# Reading a minibinder's interface with RibT

The target is the riboflavin biosynthesis acetyltransferase RibT from Fructobacillus: MLIPTRPDDEKIVMGLFSLVPELKDLSHLKQVLDLYEQPNFQLFFWQPDQLDSINGLLGFERYRDKVLIVRHLILTPGAPKKATHAQMLTDLQEFYPNMTIMGTLETQTYIDKWRKHYTKPKSYN

The starting design is an 89-residue minibinder: NPNVLNMADARETLAMLEDFERKAFRLIRAGDYKGVVELSSRYLDALLEKLDEVEARHGVGSKTAQYVLRVFARVFLYKEKYGEKYAAQ

The site lies mostly on RibT's strands and adjoining loops. The binder's second helix meets target Tyr63, Arg64 and Lys66, while its third helix covers target Val67, Ile69, Thr100 and Met102 and reaches Arg71. All structures and binding changes here are computed from predicted interfaces, not measured. Each trial mutates the binder and is compared with the parent, the best design so far.

## The hydrophobic contacts

Q: I need a binder at least as good as the parent. Is L48F predicted to clear that bar?

A: No, it falls short. Leu48, in helix 2, rests against target Tyr63, Arg64 and Lys66. The variant has no reliable pose, so crowding by the larger ring is only a possible explanation.

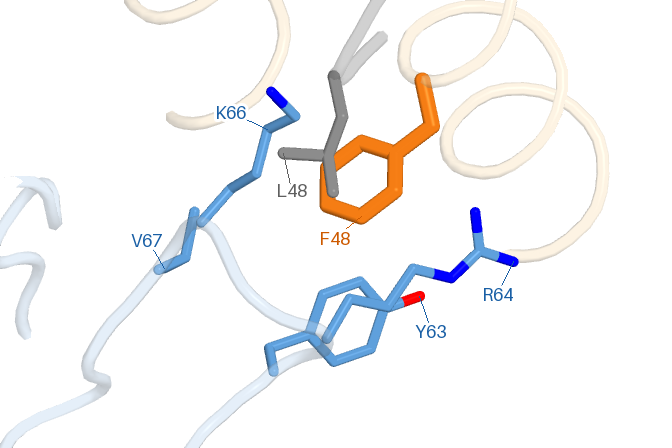
L48F, with the old side chain gray, the new one orange, and target Tyr63, Arg64, Lys66 and Val67 blue. Only one of the repeated predictions is pictured each time, with dashes for its possible hydrogen bonds; the description keeps to bonds found in a majority of the models.

Q: Is F76V a predicted upgrade over the parent?

A: No, it's a downgrade. Phe76, in helix 3, lies against target Ile69 and Arg71. Valine is shorter and less suited to helices, and either could matter, but this complex is too uncertain to inspect.

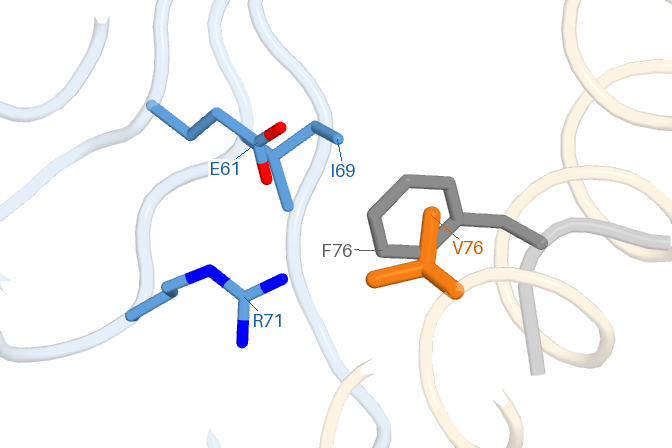
F76V beside target Glu61, Ile69 and Arg71.

## Helix 2 and the basic patch

Q: Is modelled binding enhanced by E55W?

A: No, it is diminished. Binder Glu55 forms a salt bridge with target Lys66. No dependable pose emerges with tryptophan, whose bulk may be hard to accommodate here.

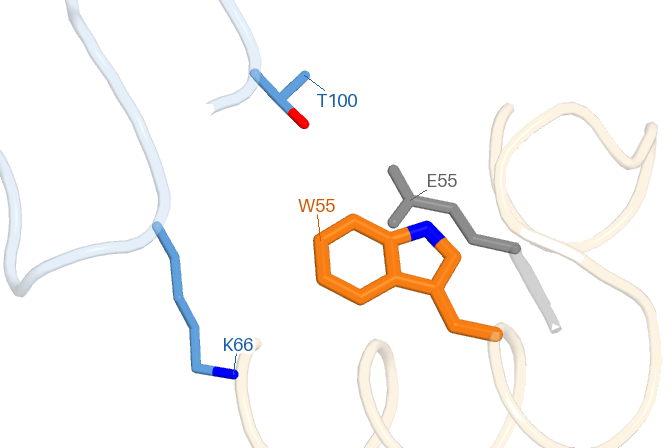
E55W near target Lys66 and Thr100.

Q: Does E49D at least match the parent's predicted binding?

A: Yes, and far surpasses it. Binder Glu49 has no stable partner, whereas Asp49 forms a salt bridge with target Arg64. That arginine also gains a salt bridge with binder Asp52 and a backbone hydrogen bond with binder Asp45. Target Tyr63 loses its hydrogen bond to Asp45 but gains contact with binder Phe76. The shorter acid seems to place its charge where a network can form around the arginine. E49D is carried forward.

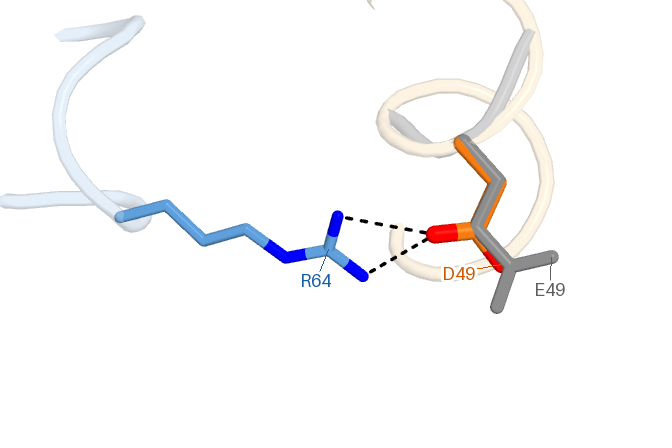
E49D at target Arg64, with the old binder laid onto the new pose.

Q: Is L51E an upgrade in computed binding?

A: No, it's a large downgrade. Binder Leu51 leans on target Lys66, and Glu51 keeps that contact while adding a salt bridge. The contacts don't explain the loss, though another acid may be unwelcome among binder Asp49, Asp52 and Glu55.

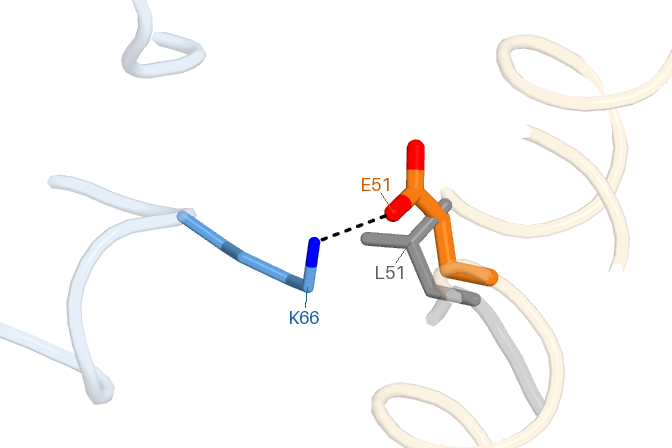
L51E beside target Lys66.

## Across the binder's helices

Q: Does D49E+F72L enhance predicted binding?

A: No, it greatly diminishes it. With glutamate back at binder position 49, the added bonds to target Arg64 disappear. In helix 3, Phe72 spans target Tyr63, Val67 and Met102, but Leu72 reaches only Met102. The reversal undoes a large gain, so leucine's share of the loss is unclear.

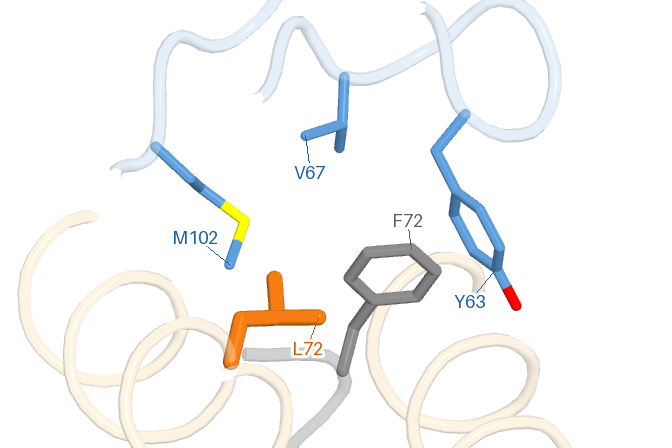
F72L among target Tyr63, Val67 and Met102.

Q: Is D52V+L69F expected to meet the parent's standard?

A: No, it falls far short. Val52 gives up binder Asp52's salt bridges to target Arg64 and Lys66. In helix 3, Phe69 keeps leucine's contacts with target Thr100 and Met102 and adds Val67, but binder Phe76 and Lys79 lose hold of target Tyr63. Lost charge pairing, a disruptive ring or both could be responsible.

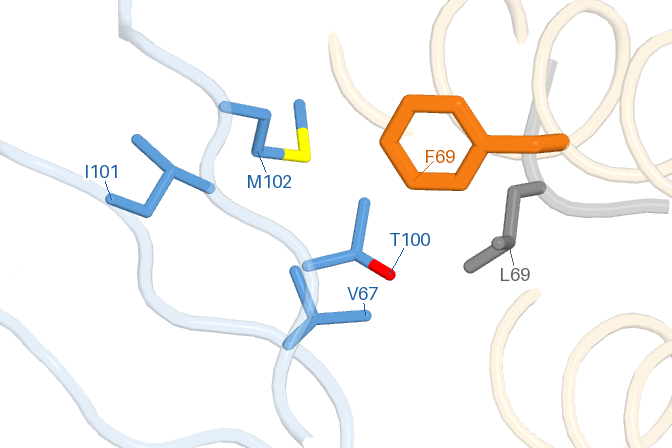
L69F with target Val67, Thr100, Ile101 and Met102.

Q: Is N1S+E21L a predicted upgrade?

A: No, it's a sideways move. Position 1 is the binder's N terminus and position 21 is in helix 1. Neither holds a steady contact with RibT before or after, which probably explains the indifference.

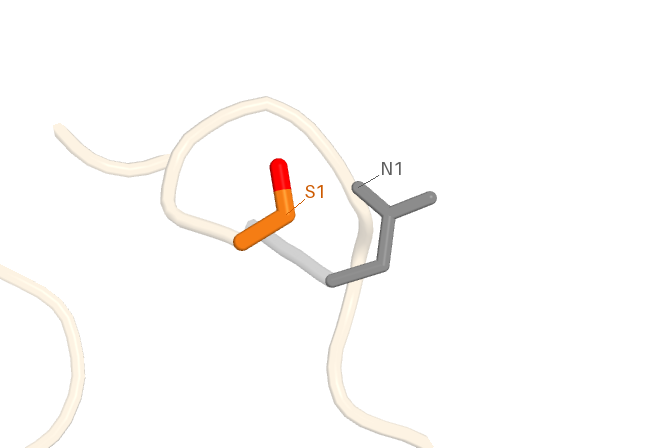
N1S, with no target residue close enough to draw.

Q: Is computed binding enhanced by D52E+F72L?

A: No, it is sharply diminished. Binder Glu52 pairs with target Lys66 but loses Arg64, and Leu72 only grazes target Met102 in place of the ring's broad contact. The pose shifts, and binder Asp49 also loses Arg64. Both trials containing F72L fare badly, suggesting that the ring helps seat the binder, although neither isolates it.

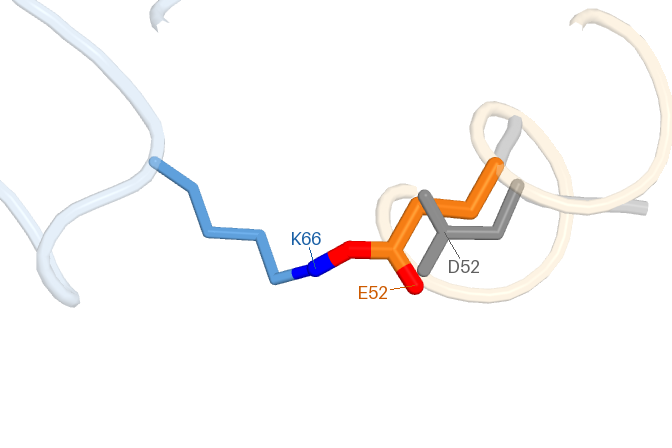
D52E near target Lys66, with the old binder laid onto the new pose.

Q: Does D45Q+L48Q clear the parent's bar in the predictions?

A: No, it misses by a wide margin. In the parent, Asp45 makes a backbone hydrogen bond with target Arg64, and Leu48 nestles against target Tyr63, Arg64 and Lys66. The variant cannot be placed with confidence. Polar glutamine may be a poor substitute for leucine's hydrophobic surface, but this trial cannot separate the mutations.

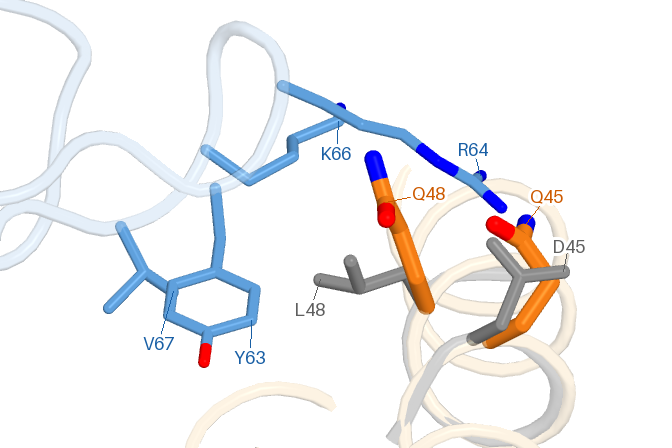
D45Q+L48Q laid onto the earlier design's pose, beside target Tyr63, Arg64, Lys66 and Val67.

## The far end of helix 3

Q: Is F76L+K79R an upgrade in modelled binding?

A: No, it's a downgrade. Binder Leu76 keeps phenylalanine's contact with target Ile69 but trades Tyr63 for Met102. Binder Arg79 exchanges lysine's hydrogen bond to target Tyr63 for a salt bridge with Glu61, and sits near the target's positive Arg71. That repulsion or the missing ring may outweigh the new bridge.

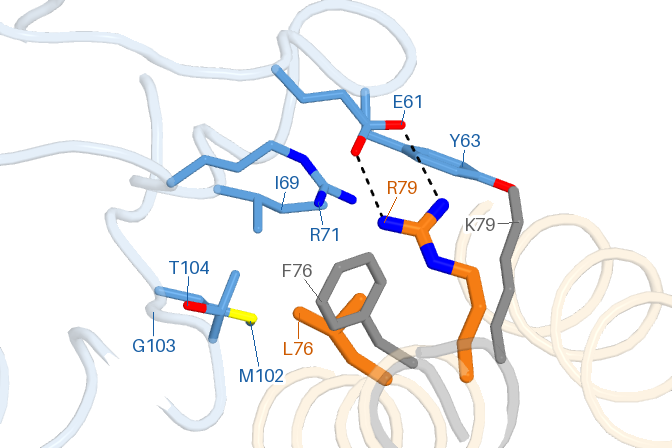
F76L+K79R with target residues including Glu61, Tyr63, Ile69, Arg71 and Met102.

Q: Does E80L enhance predicted binding?

A: No, it is much diminished. Binder Glu80 pairs with target Arg71, despite lying near the like-charged Glu106. Leu80 instead touches target Thr104, and binder Ala73 loses contact with target Met102. Leucine apparently gives up a polar interaction without an adequate replacement.

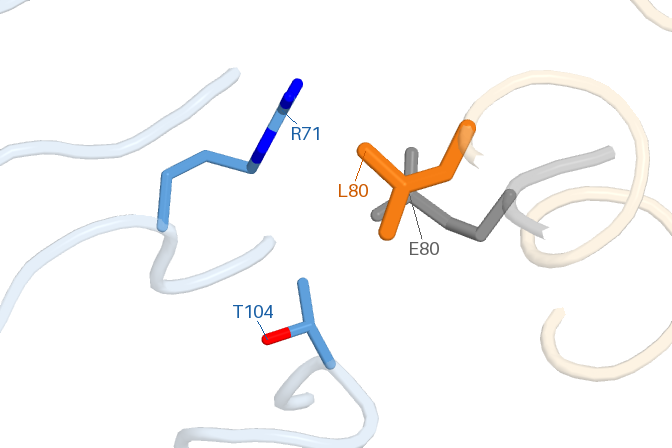
E80L near target Arg71 and Thr104.

Q: Is A73H+E80N predicted to bind at least as well as the parent?

A: Yes, and it surpasses it. Binder Ala73 touches only target Met102, while His73 adds Gln108 and a hydrogen bond to the backbone of Gly103. Binder Asn80 gives up the bridge to target Arg71 and the repulsion from Glu106, settling against Thr104 and Leu105 and hydrogen bonding to the latter's backbone. Binder Phe76, Leu77 and Lys81 also gain contacts with this loop. Polar side chains that engage its backbone plausibly draw helix and loop together, though neither mutation can be credited alone. Both join E49D in the parent.

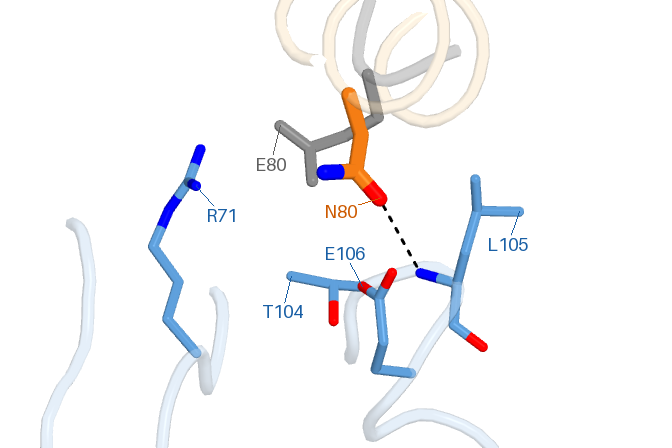
E80N with target Arg71, Thr104, Leu105 and Glu106.

## The binder's acidic side chains

Q: Is D52E+E55I a predicted upgrade over this parent?

A: No, it's a sideways move. Binder Glu52 keeps the bridge to target Arg64, loses the one to Lys66 and approaches the target's negative Asp65. Binder Ile55 replaces another bridge to Lys66 with nonpolar contact. Charge pairing with that lysine appears dispensable in this setting.

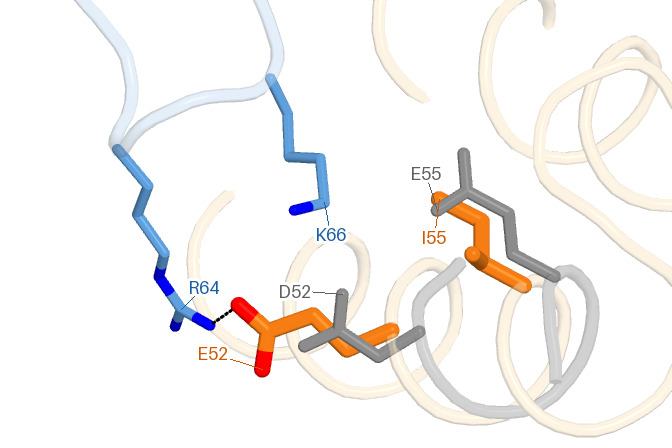
D52E+E55I beside target Arg64 and Lys66.

Q: Is modelled binding enhanced by E84D?

A: No, it is essentially unaltered. Glu84, late in helix 3, lies near target Glu106, while the shorter Asp84 has no lasting contact. Any repulsion relieved is probably small.

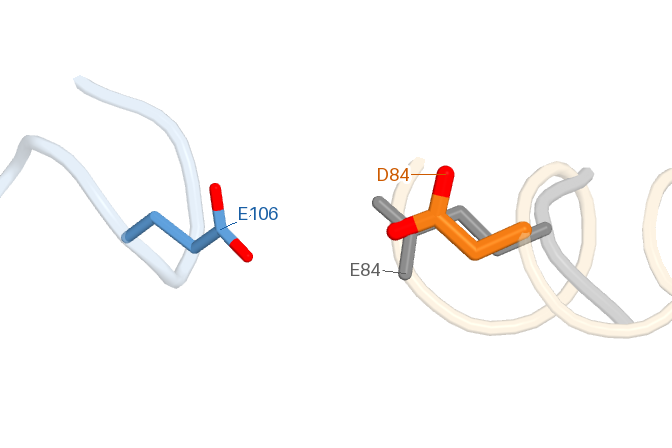
E84D near target Glu106.

Q: Does D45L reach the parent's level of predicted binding?

A: Yes, it matches it. Binder Asp45 holds target Arg64 through a salt bridge and a backbone hydrogen bond, whereas Leu45 merely brushes it. Binder Asp49 and Asp52 may suffice for that arginine. This tolerance hints that L48Q is the costly half of D45Q+L48Q, though the parent and the substitution differ.

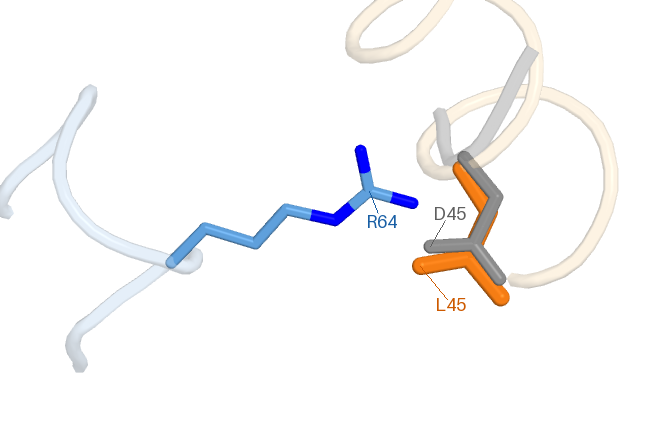
D45L beside target Arg64.

Q: Is E55D an upgrade in computed binding?

A: No, it comes out about level. Either acid at this helix 2 position forms a salt bridge with target Lys66, whose flexible side chain presumably absorbs the difference in reach.

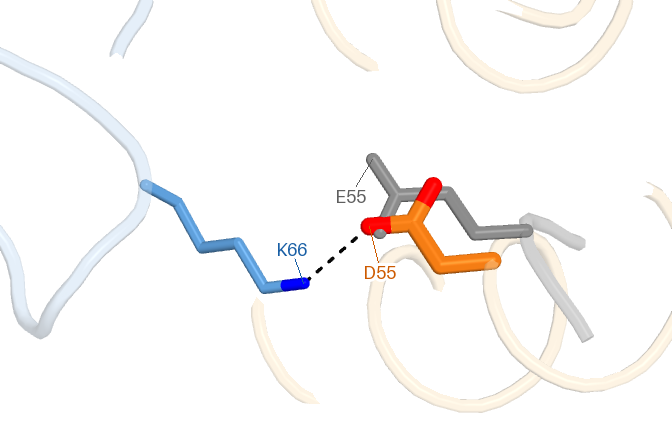
E55D beside target Lys66.

## The whole interface

The best design carries E49D+A73H+E80N, has a confidently modelled interface and is predicted to bind far better than the start: NPNVLNMADARETLAMLEDFERKAFRLIRAGDYKGVVELSSRYLDALLDKLDEVEARHGVGSKTAQYVLRVFHRVFLYKNKYGEKYAAQ

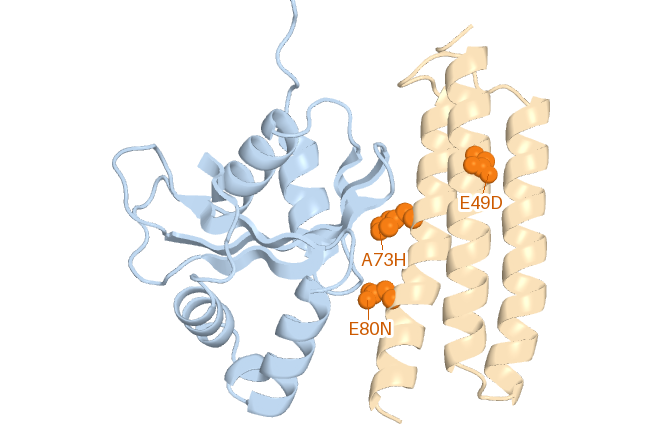
The final complex, with the target pale blue, the binder pale orange and side chains that differ from the start as orange spheres.

On binder helix 2, the predictions favor acids placed to meet target Arg64. Aspartate at 49 is the clearest preference, far ahead of glutamate, and an acid at 52 probably supports it. Leucine is preferred to phenylalanine at 48 and to glutamate at 51. Position 45 accepts leucine, and 55 accepts aspartate or, alongside D52E, isoleucine, but does poorly with tryptophan.

On helix 3, they favor phenylalanine at 72 and 76 over the target's Tyr63, Val67, Ile69 and Met102, although the evidence for 72 comes only from paired mutations. They also favor His73 together with Asn80, both hydrogen bonding to the backbone of the target loop from Gly103 to Leu105.

The predictions argue against shrinking those phenylalanines, placing leucine at 80, or assuming that an extra salt bridge will help when it also brings like charges together.